Fitting a minibinder to L-2,4-diaminobutyrate decarboxylase

This site on L-2,4-diaminobutyrate decarboxylase posed a problem of mixed chemistry. Its helices offered greasy leucine, isoleucine and tryptophan side chains, while its strands presented threonines, a lysine and backbone groups that need hydrogen-bond partners once water is displaced. A 93-residue minibinder had to satisfy both. Nothing was measured here; every structure and outcome was computed.

Target sequence: MKSTAYRTWYPKSLQTTRRFDALKLWMGLEALGQKQYAEIIDHGVTMALNVADYVKTQPTLELVMQPQLASVLFRSRPQQMAGSDDAAIALLNQRVGDALLASGRANVGVTEHNGVTCLKLTLLNPIVTLEDVKVLLSLVERTAQELLAQ

Starting binder: GNEYEFEYEEDNSEYAKDAREIAEEAFKKLDKIMKEKGSVSREEIVEVFSDAMEEAFDLEDEYEEEGDLNAAFMLIEYVEDDILWYLLKNKLL

Predicted structure:
Amino acid sequence: MKSTAYRTWYPKSLQTTRRFDALKLWMGLEALGQKQYAEIIDHGVTMALNVADYVKTQPTLELVMQPQLASVLFRSRPQQMAGSDDAAIALLNQRVGDALLASGRANVGVTEHNGVTCLKLTLLNPIVTLEDVKVLLSLVERTAQELLAQ
Amino acid sequence: GNEYEFEYEEDNSEYAKDAREIAEEAFKKLDKIMKEKGSVSREEIVEVFSDAMEEAFDLEDEYEEEGDLNAAFMLIEYVEDDILWYLLKNKLL
Repeated sequence: MKSTAYRTWYPKSLQTTRRFDALKLWMGLEALGQKQYAEIIDHGVTMALNVADYVKTQPTLELVMQPQLASVLFRSRPQQMAGSDDAAIALLNQRVGDALLASGRANVGVTEHNGVTCLKLTLLNPIVTLEDVKVLLSLVERTAQELLAQ
Repeated sequence: GNEYEFEYEEDNSEYAKDAREIAEEAFKKLDKIMKEKGSVSREEIVEVFSDAMEEAFDLEDEYEEEGDLNAAFMLIEYVEDDILWYLLKNKLL
């Protein structure tokens, strides 16, 4: 017995963001009708496709795979690392994800797909716009640059 | 075929394994109800997955206390991905 349900000692911004993202399955099924919940899922899938299209236009980002449901797998690939091996790119993305979670500035996880270390962004929050995601992706790239400058 | 496949099945981390175990135990409970009663009610789905999420959040707290913020975050992501996929595959949405 560690805690009452859903309480964590995250910074307030992380805790608030996680609570809102918990509109996912179990809170959505209890609070909403099946039709409304399906509409949230459909919106998230559409948003993921739009974000993936945007990622493909960005020279310093790489789409790792076609979106699964409402999630986008991508990685940062800064221009100054052209010619760097995969281990260097993987380490950068691990550090970016860790920094963003530690700072509470973005809910982006680090995962691996077919041996490629990458970032995972899940888009089930219906308030989030494509413009909000573009701001988040700019933050990813800025964090990558800050880490490379160290 | 299925246009989408969940990526974490290739992740062998401790927290990916934890997530799979939590989700699979929930699926077994729902599968048993479906087998015995021919269907599952909305209330049964919510109860089983709410219990699974409570277990996942308890484990998330443990990863946070250990300082592994990514493990804490991704554990929840993986459980929720598995649950959503189960609901879609079984036409329970």

Mutations always refer to the binder. Each design was built on, and compared with, the best so far, which I call the working design.

The first design was Y4L/E77D/L84Y/L93V. Tyr4 had grazed target Leu69, and Glu77 had paired with target Lys120 and Thr122. Leu84 had rested on target Ile41, and Leu93 had met target Gln34 and Tyr37. With this set, predicted binding suffered. Asp77 kept its partners and added target Arg18, Tyr84 reached target Leu124, and Val93 lost the Gln34 hydrogen bond, while binder Leu88 left target Leu69. The ring at 84 may have been too bulky, but it was not tested alone.

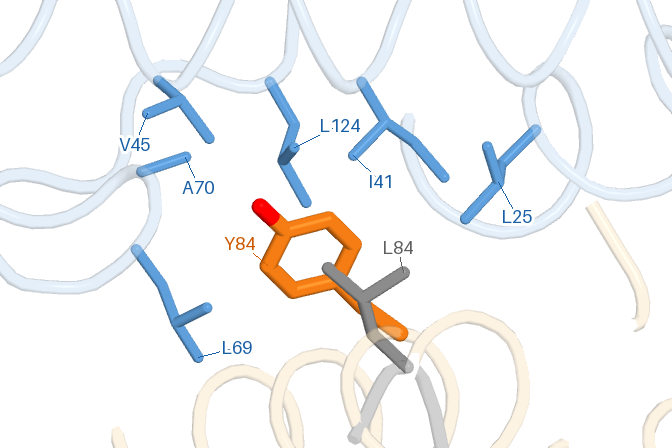
L84Y near target Ile41 and Leu124, with the old side chain gray, the new one orange and target residues blue. The close-ups each come from a single predicted structure, whose polar contacts are dashed; only those that persist from model to model count as bonds in the text.

E64Y/E77Q changed second-helix Glu64, which had no steady contact, and third-helix Glu77, the salt-bridge partner of target Lys120. The binder was expected to hold the target much as before. Tyr64 lay against target Leu14 and Arg18, and Gln77 gave up the salt bridge but still hydrogen-bonded to target Thr122. Either that charge was dispensable or the tyrosine made up for it.

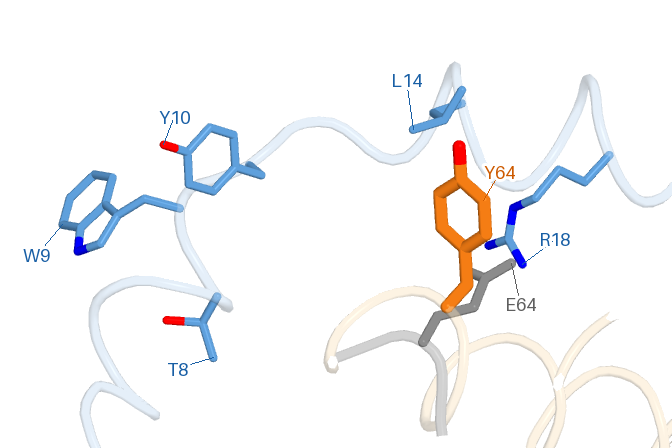
E64Y with target Leu14 and Arg18.

Y4F/D81L altered loop residue Tyr4, at the fringe of target Leu69, and third-helix Asp81, which also paired with target Lys120. The predicted call was much worse. Phe4 found no lasting partner, Leu81 leaned on target Thr122, and binder Glu77 lost its bridge to Lys120 as well. Leaving a lysine beside a hydrophobic group without either counter-charge was the likely cost.

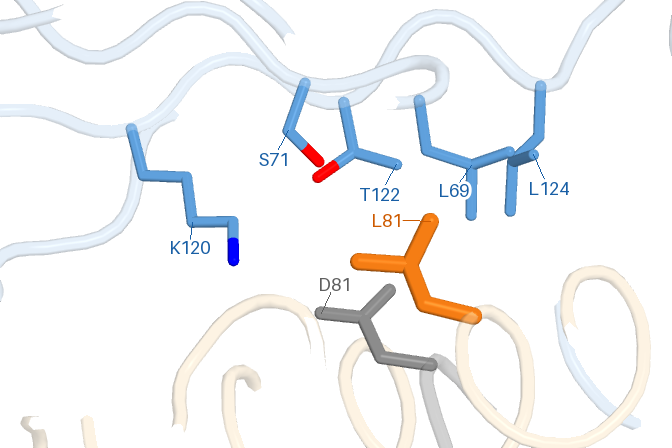
D81L with target Lys120 and Thr122.

In F6Y/E7N/V46T/E80D, Val46 had sat against target Leu29 and Glu30. Phe6 and Glu7 had brushed the target loop around Gln68, and Glu80 had just reached target Leu25. The complex was predicted to form far less readily, and no reliable binding position emerged. A threonine hydroxyl may have suited a leucine neighbor poorly, though any of these mutations could have contributed.

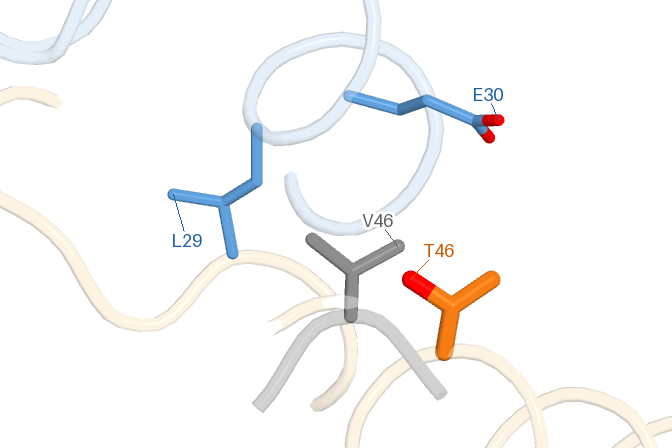
V46T overlaid on the working design's pose, beside target Leu29 and Glu30.

F73L/E80F acted on the third helix, where Phe73 covered target Leu101 and Asn107 through Gly109, and Glu80 skimmed target Leu25. Modelled binding suffered badly. Leu73 kept the same neighbors and Phe80 reached target Trp26 and Leu124, but the binder shifted and its Met53 came off Trp26. The new ring may have displaced existing packing.

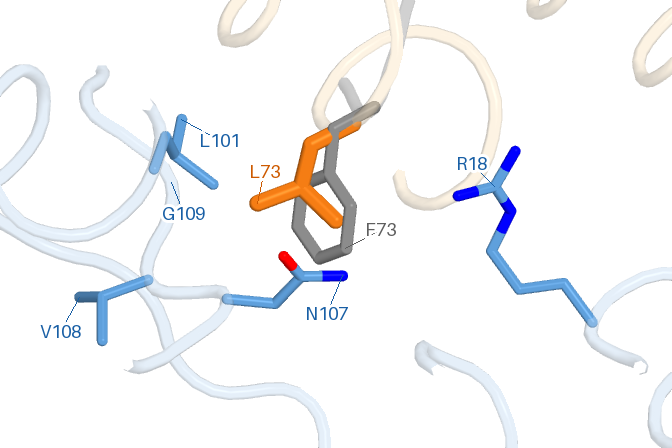
F73L with target Leu101, Asn107, Val108 and Gly109.

E64G/M74A removed the unengaged Glu64 side chain and trimmed Met74, which lay over target Gly109 and Val110. The binder was predicted to bind far less avidly, with no dependable pose. Alanine probably left a gap against the strand, and glycine may have loosened the second helix.

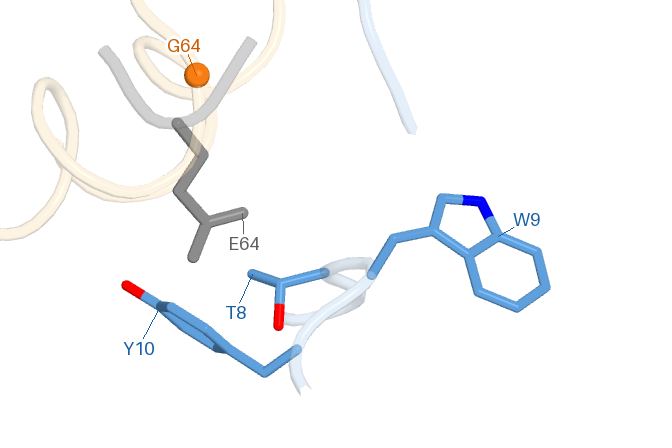
E64G overlaid on the working design's pose, near target Thr8, Trp9 and Tyr10.

Next came R42L/E65Q/L69A/F73V. Arg42 had hydrogen-bonded to the target backbone at Leu29 and Leu32, and Glu65 had no regular partner. Binder Leu69 had touched target Ala102, and Phe73 the target's Leu101 patch. The computed verdict was much worse. Leu42 met target Gln34 but could not replace those hydrogen bonds, Ala69 hardly reached Leu101, and Val73 lost target Val108 and Gly109. Shrinking neighboring side chains together plausibly left the patch underfilled.

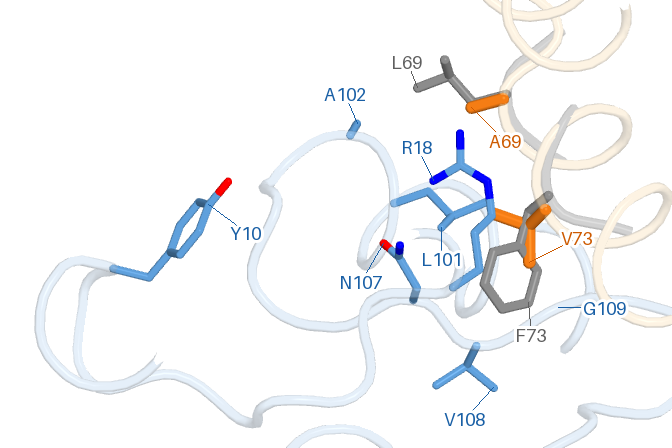
F73V and L69A with target Leu101, Ala102 and Asn107.

D11T/F73M changed loop residue Asp11, in light contact with target Thr111, and the ring spanning target Leu101 to Gly109. The modelled complex formed less readily. Thr11 hydrogen-bonded to the backbone of target Glu112, but Met73 held only Leu101 and Asn107, and the binder moved. A flexible chain may have been a poor stand-in for a flat ring.

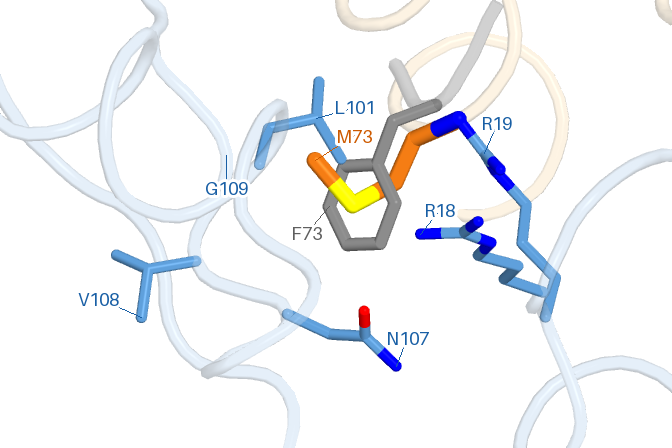
F73M with target Leu101 and Asn107 through Gly109.

D58E/E64R involved second-helix residues that had no steady hold on the target. Predicted binding was essentially unaffected. Glu58 stayed free, and Arg64 came near the like charge of target Arg19. Presumably water and side-chain mobility softened the repulsion.

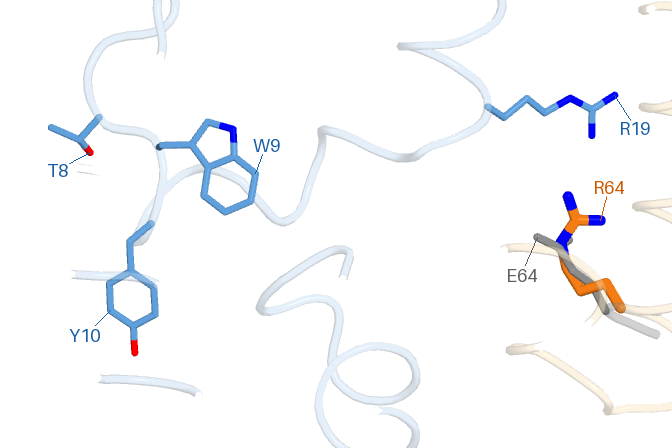
E64R near target Arg19.

E7Q/E60T/E62D/L87E also concerned the margins. Glu7 had skirted target Met65, Gln68 and His113, Glu60 target Arg18, and Leu87 target Leu29, while Glu62 had no steady partner. The binder was expected to bind far less avidly and had no trustworthy placement. Such faint contacts did not explain this, although threonine and aspartate are weak helix formers and may have unsettled the fold.

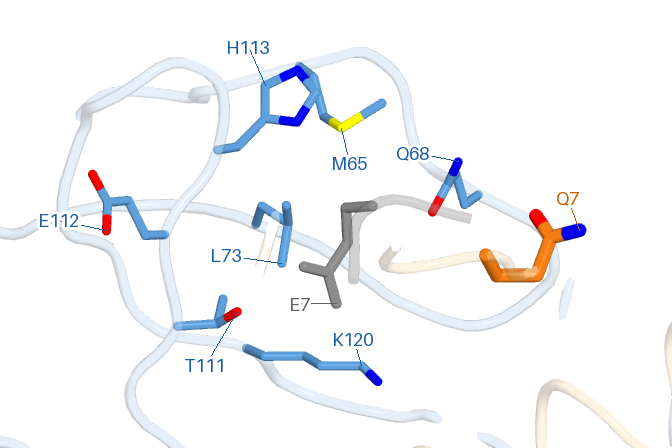
E7Q overlaid on the working design's pose, near target Met65, Gln68 and His113.

E80Q/L84I changed residues a turn apart on the third helix, Glu80 at the edge of target Leu25 and Leu84 on target Ile41. The predicted call was better, and this became the working design. Gln80 lightly touched target Ala22, Leu25, Thr122 and Leu124, while Ile84 kept Ile41 and added target Leu69. A neutral amide is cheaper to shield from water than a carboxylate, and the branched isoleucine may have fitted more snugly; their shares could not be separated.

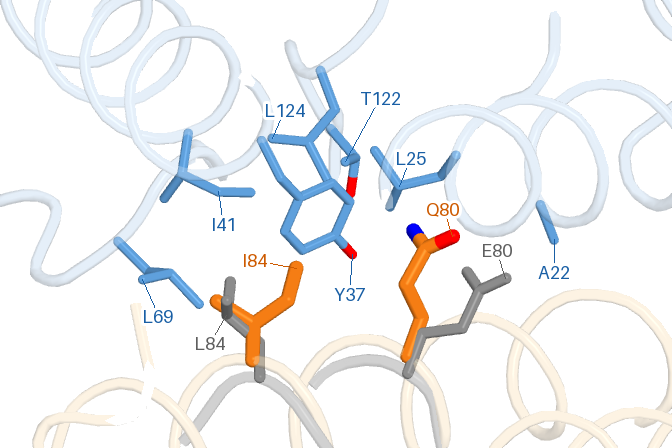
L84I and E80Q with target Leu25, Ile41, Leu69 and Leu124.

Y15F/R42Q followed on that background, where Tyr15 grazed target Val110 and Arg42 hydrogen-bonded to the backbone of target Glu30. The complex was predicted to form about as readily. Phe15 lost its light contact, and Gln42 bonded to the backbone of target Leu29 instead. A neutral donor apparently served as well as arginine, but neither mutation was kept.

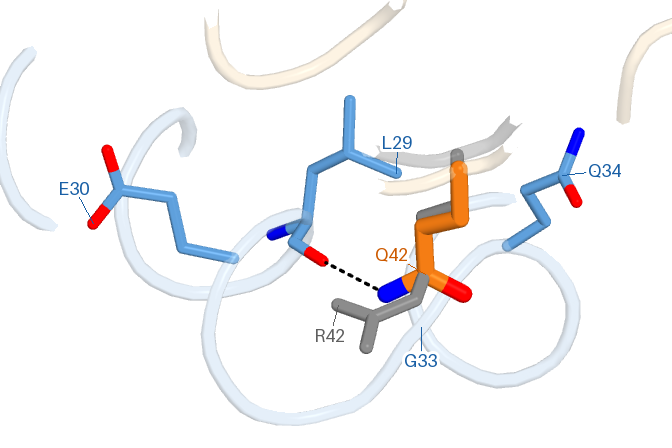
R42Q with target Leu29 and Glu30.

In E60Y/Y78W/Q80R/I83F, Glu60 had by then formed salt bridges with target Arg18 and Arg19, and Tyr78 a hydrogen bond with target Thr111. Gln80 had lain near target Leu25, and Ile83 on target Trp26. Computed binding suffered heavily. Tyr60 traded its bridges for a backbone hydrogen bond to target Gln15, Trp78 barely reached Thr111, and Phe83 left Trp26. Arg80 put a charge against target Leu25 and Leu124. The lost pairings and the poorly placed charge probably added up.

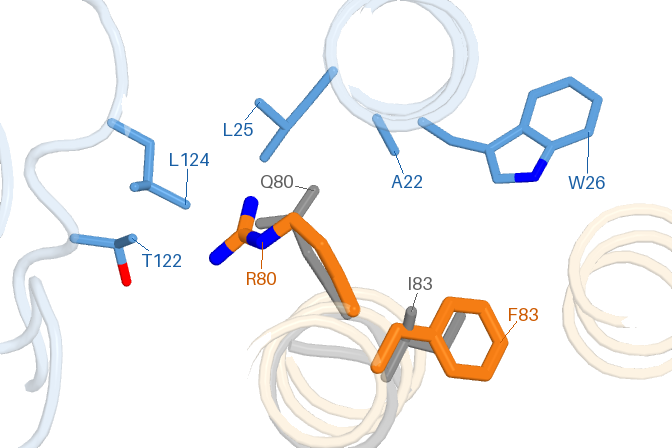
Q80R and I83F with target Leu25, Trp26 and Leu124.

E7P/S13T/R42Q/F73H changed Glu7 and Ser13, loop residues then without steady contacts, along with Arg42 on the backbone of target Glu30 and Phe73 on target Arg18 and the Leu101 patch. The binder was predicted to bind more avidly, making this the working design. The pose shifted, and Pro7 met target Leu69 and made a backbone hydrogen bond to target Gln68. Binder Tyr8 settled on target Met65, Leu73 and Lys120, and Thr13 on target Thr111 and Glu112. His73 retained Leu101 and Asn107, while Gln42 made only glancing contact. Proline may have stiffened the loop into a useful shape, though no mutation could be credited alone.

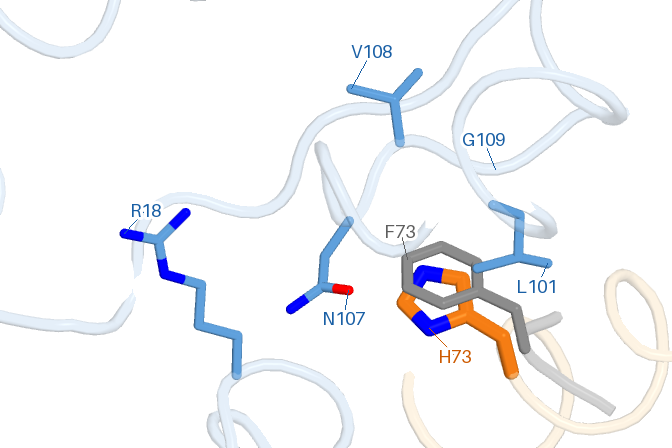
F73H with target Leu101 and Asn107.

S50A/Q80N modified Ser50, against target Trp26, and Gln80, loosely beside target Ala22, Leu25 and Leu124. The predicted call was no real difference, so the working design stood. Ala50 kept Trp26 and engaged target Arg7, as did binder Asp51 and Glu54, while Asn80 stayed near the leucines. The swaps seemed to preserve the essential chemistry, and the added salt bridges may have been too exposed to matter.

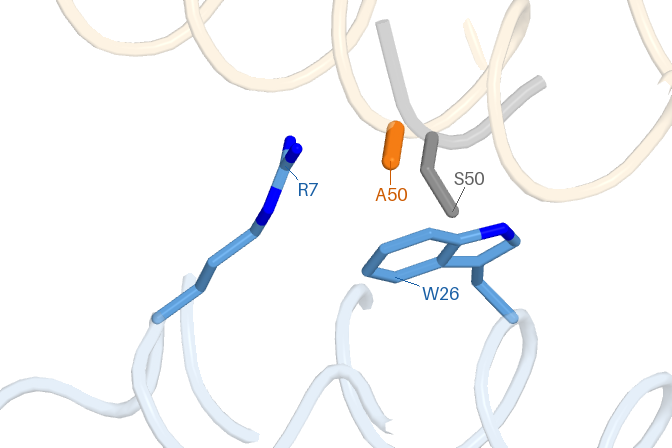
S50A with target Arg7 and Trp26.

T13N/I84F replaced Thr13, on target Thr111 and Glu112, and Ile84, on target Ile41 and Leu124. The complex was expected to form less readily. Asn13 hydrogen-bonded to Thr111, but binder Asn12 lost its backbone pairing with Glu112. Phe84 spread to target Leu25 and Tyr37, and binder Leu93 came off Tyr37. As with tyrosine earlier, a ring at 84 may have crowded its neighbors, and the loosened loop could also have counted.

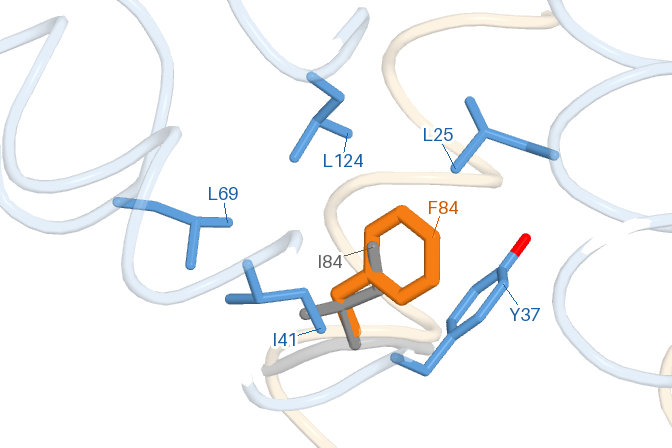
I84F with target Leu25, Tyr37, Ile41 and Leu124.

The best design overall therefore carried E7P/S13T/R42Q/F73H/E80Q/L84I. It had a confidently modelled interface and was predicted to bind far better than the start.

Final binder: GNEYEFPYEEDNTEYAKDAREIAEEAFKKLDKIMKEKGSVSQEEIVEVFSDAMEEAFDLEDEYEEEGDLNAAHMLIEYVQDDIIWYLLKNKLL

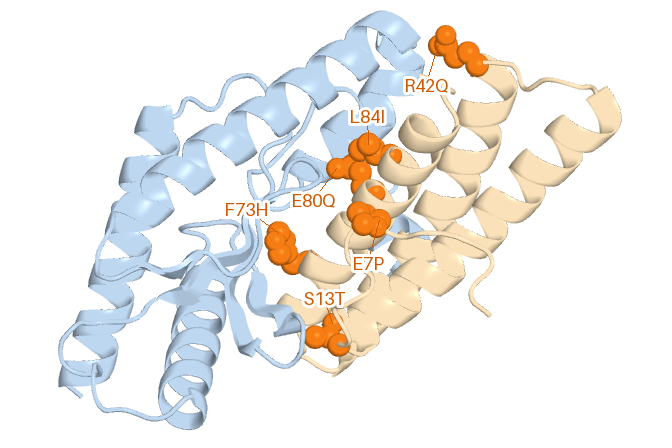
The whole final complex, with the target pale blue, the binder pale orange and the changed side chains as orange spheres.

The predictions favored an interface carried by the binder's third helix and N-terminal loop. On that helix, they favored an acid at 81 for target Lys120, hydrogen-bonding groups at 77 and 78 for target Thr122 and Thr111, and methionine at 74 over target Gly109. A flat ring at 73 against target Leu101, a neutral amide at 80 and isoleucine at 84 against target Ile41 and Leu124 completed the face. In the loop, Pro7, Tyr8 and Thr13 accompanied backbone pairing with target Glu112 and Asn114. The second helix covered target Leu29, Trp26 and Leu23 with Val46, Met53 and Phe57, leaving a small residue at 50.

The predictions disfavored designs with rings at 80 or 84, arginine at 80, non-aromatic residues at 73, leucine at 81, or weaker helix formers such as glycine at 64. These mutations were all tested in combination, so each caution is an inference. Extra contacts alone did not reliably improve predicted binding, especially when established packing or charge pairs were lost in exchange.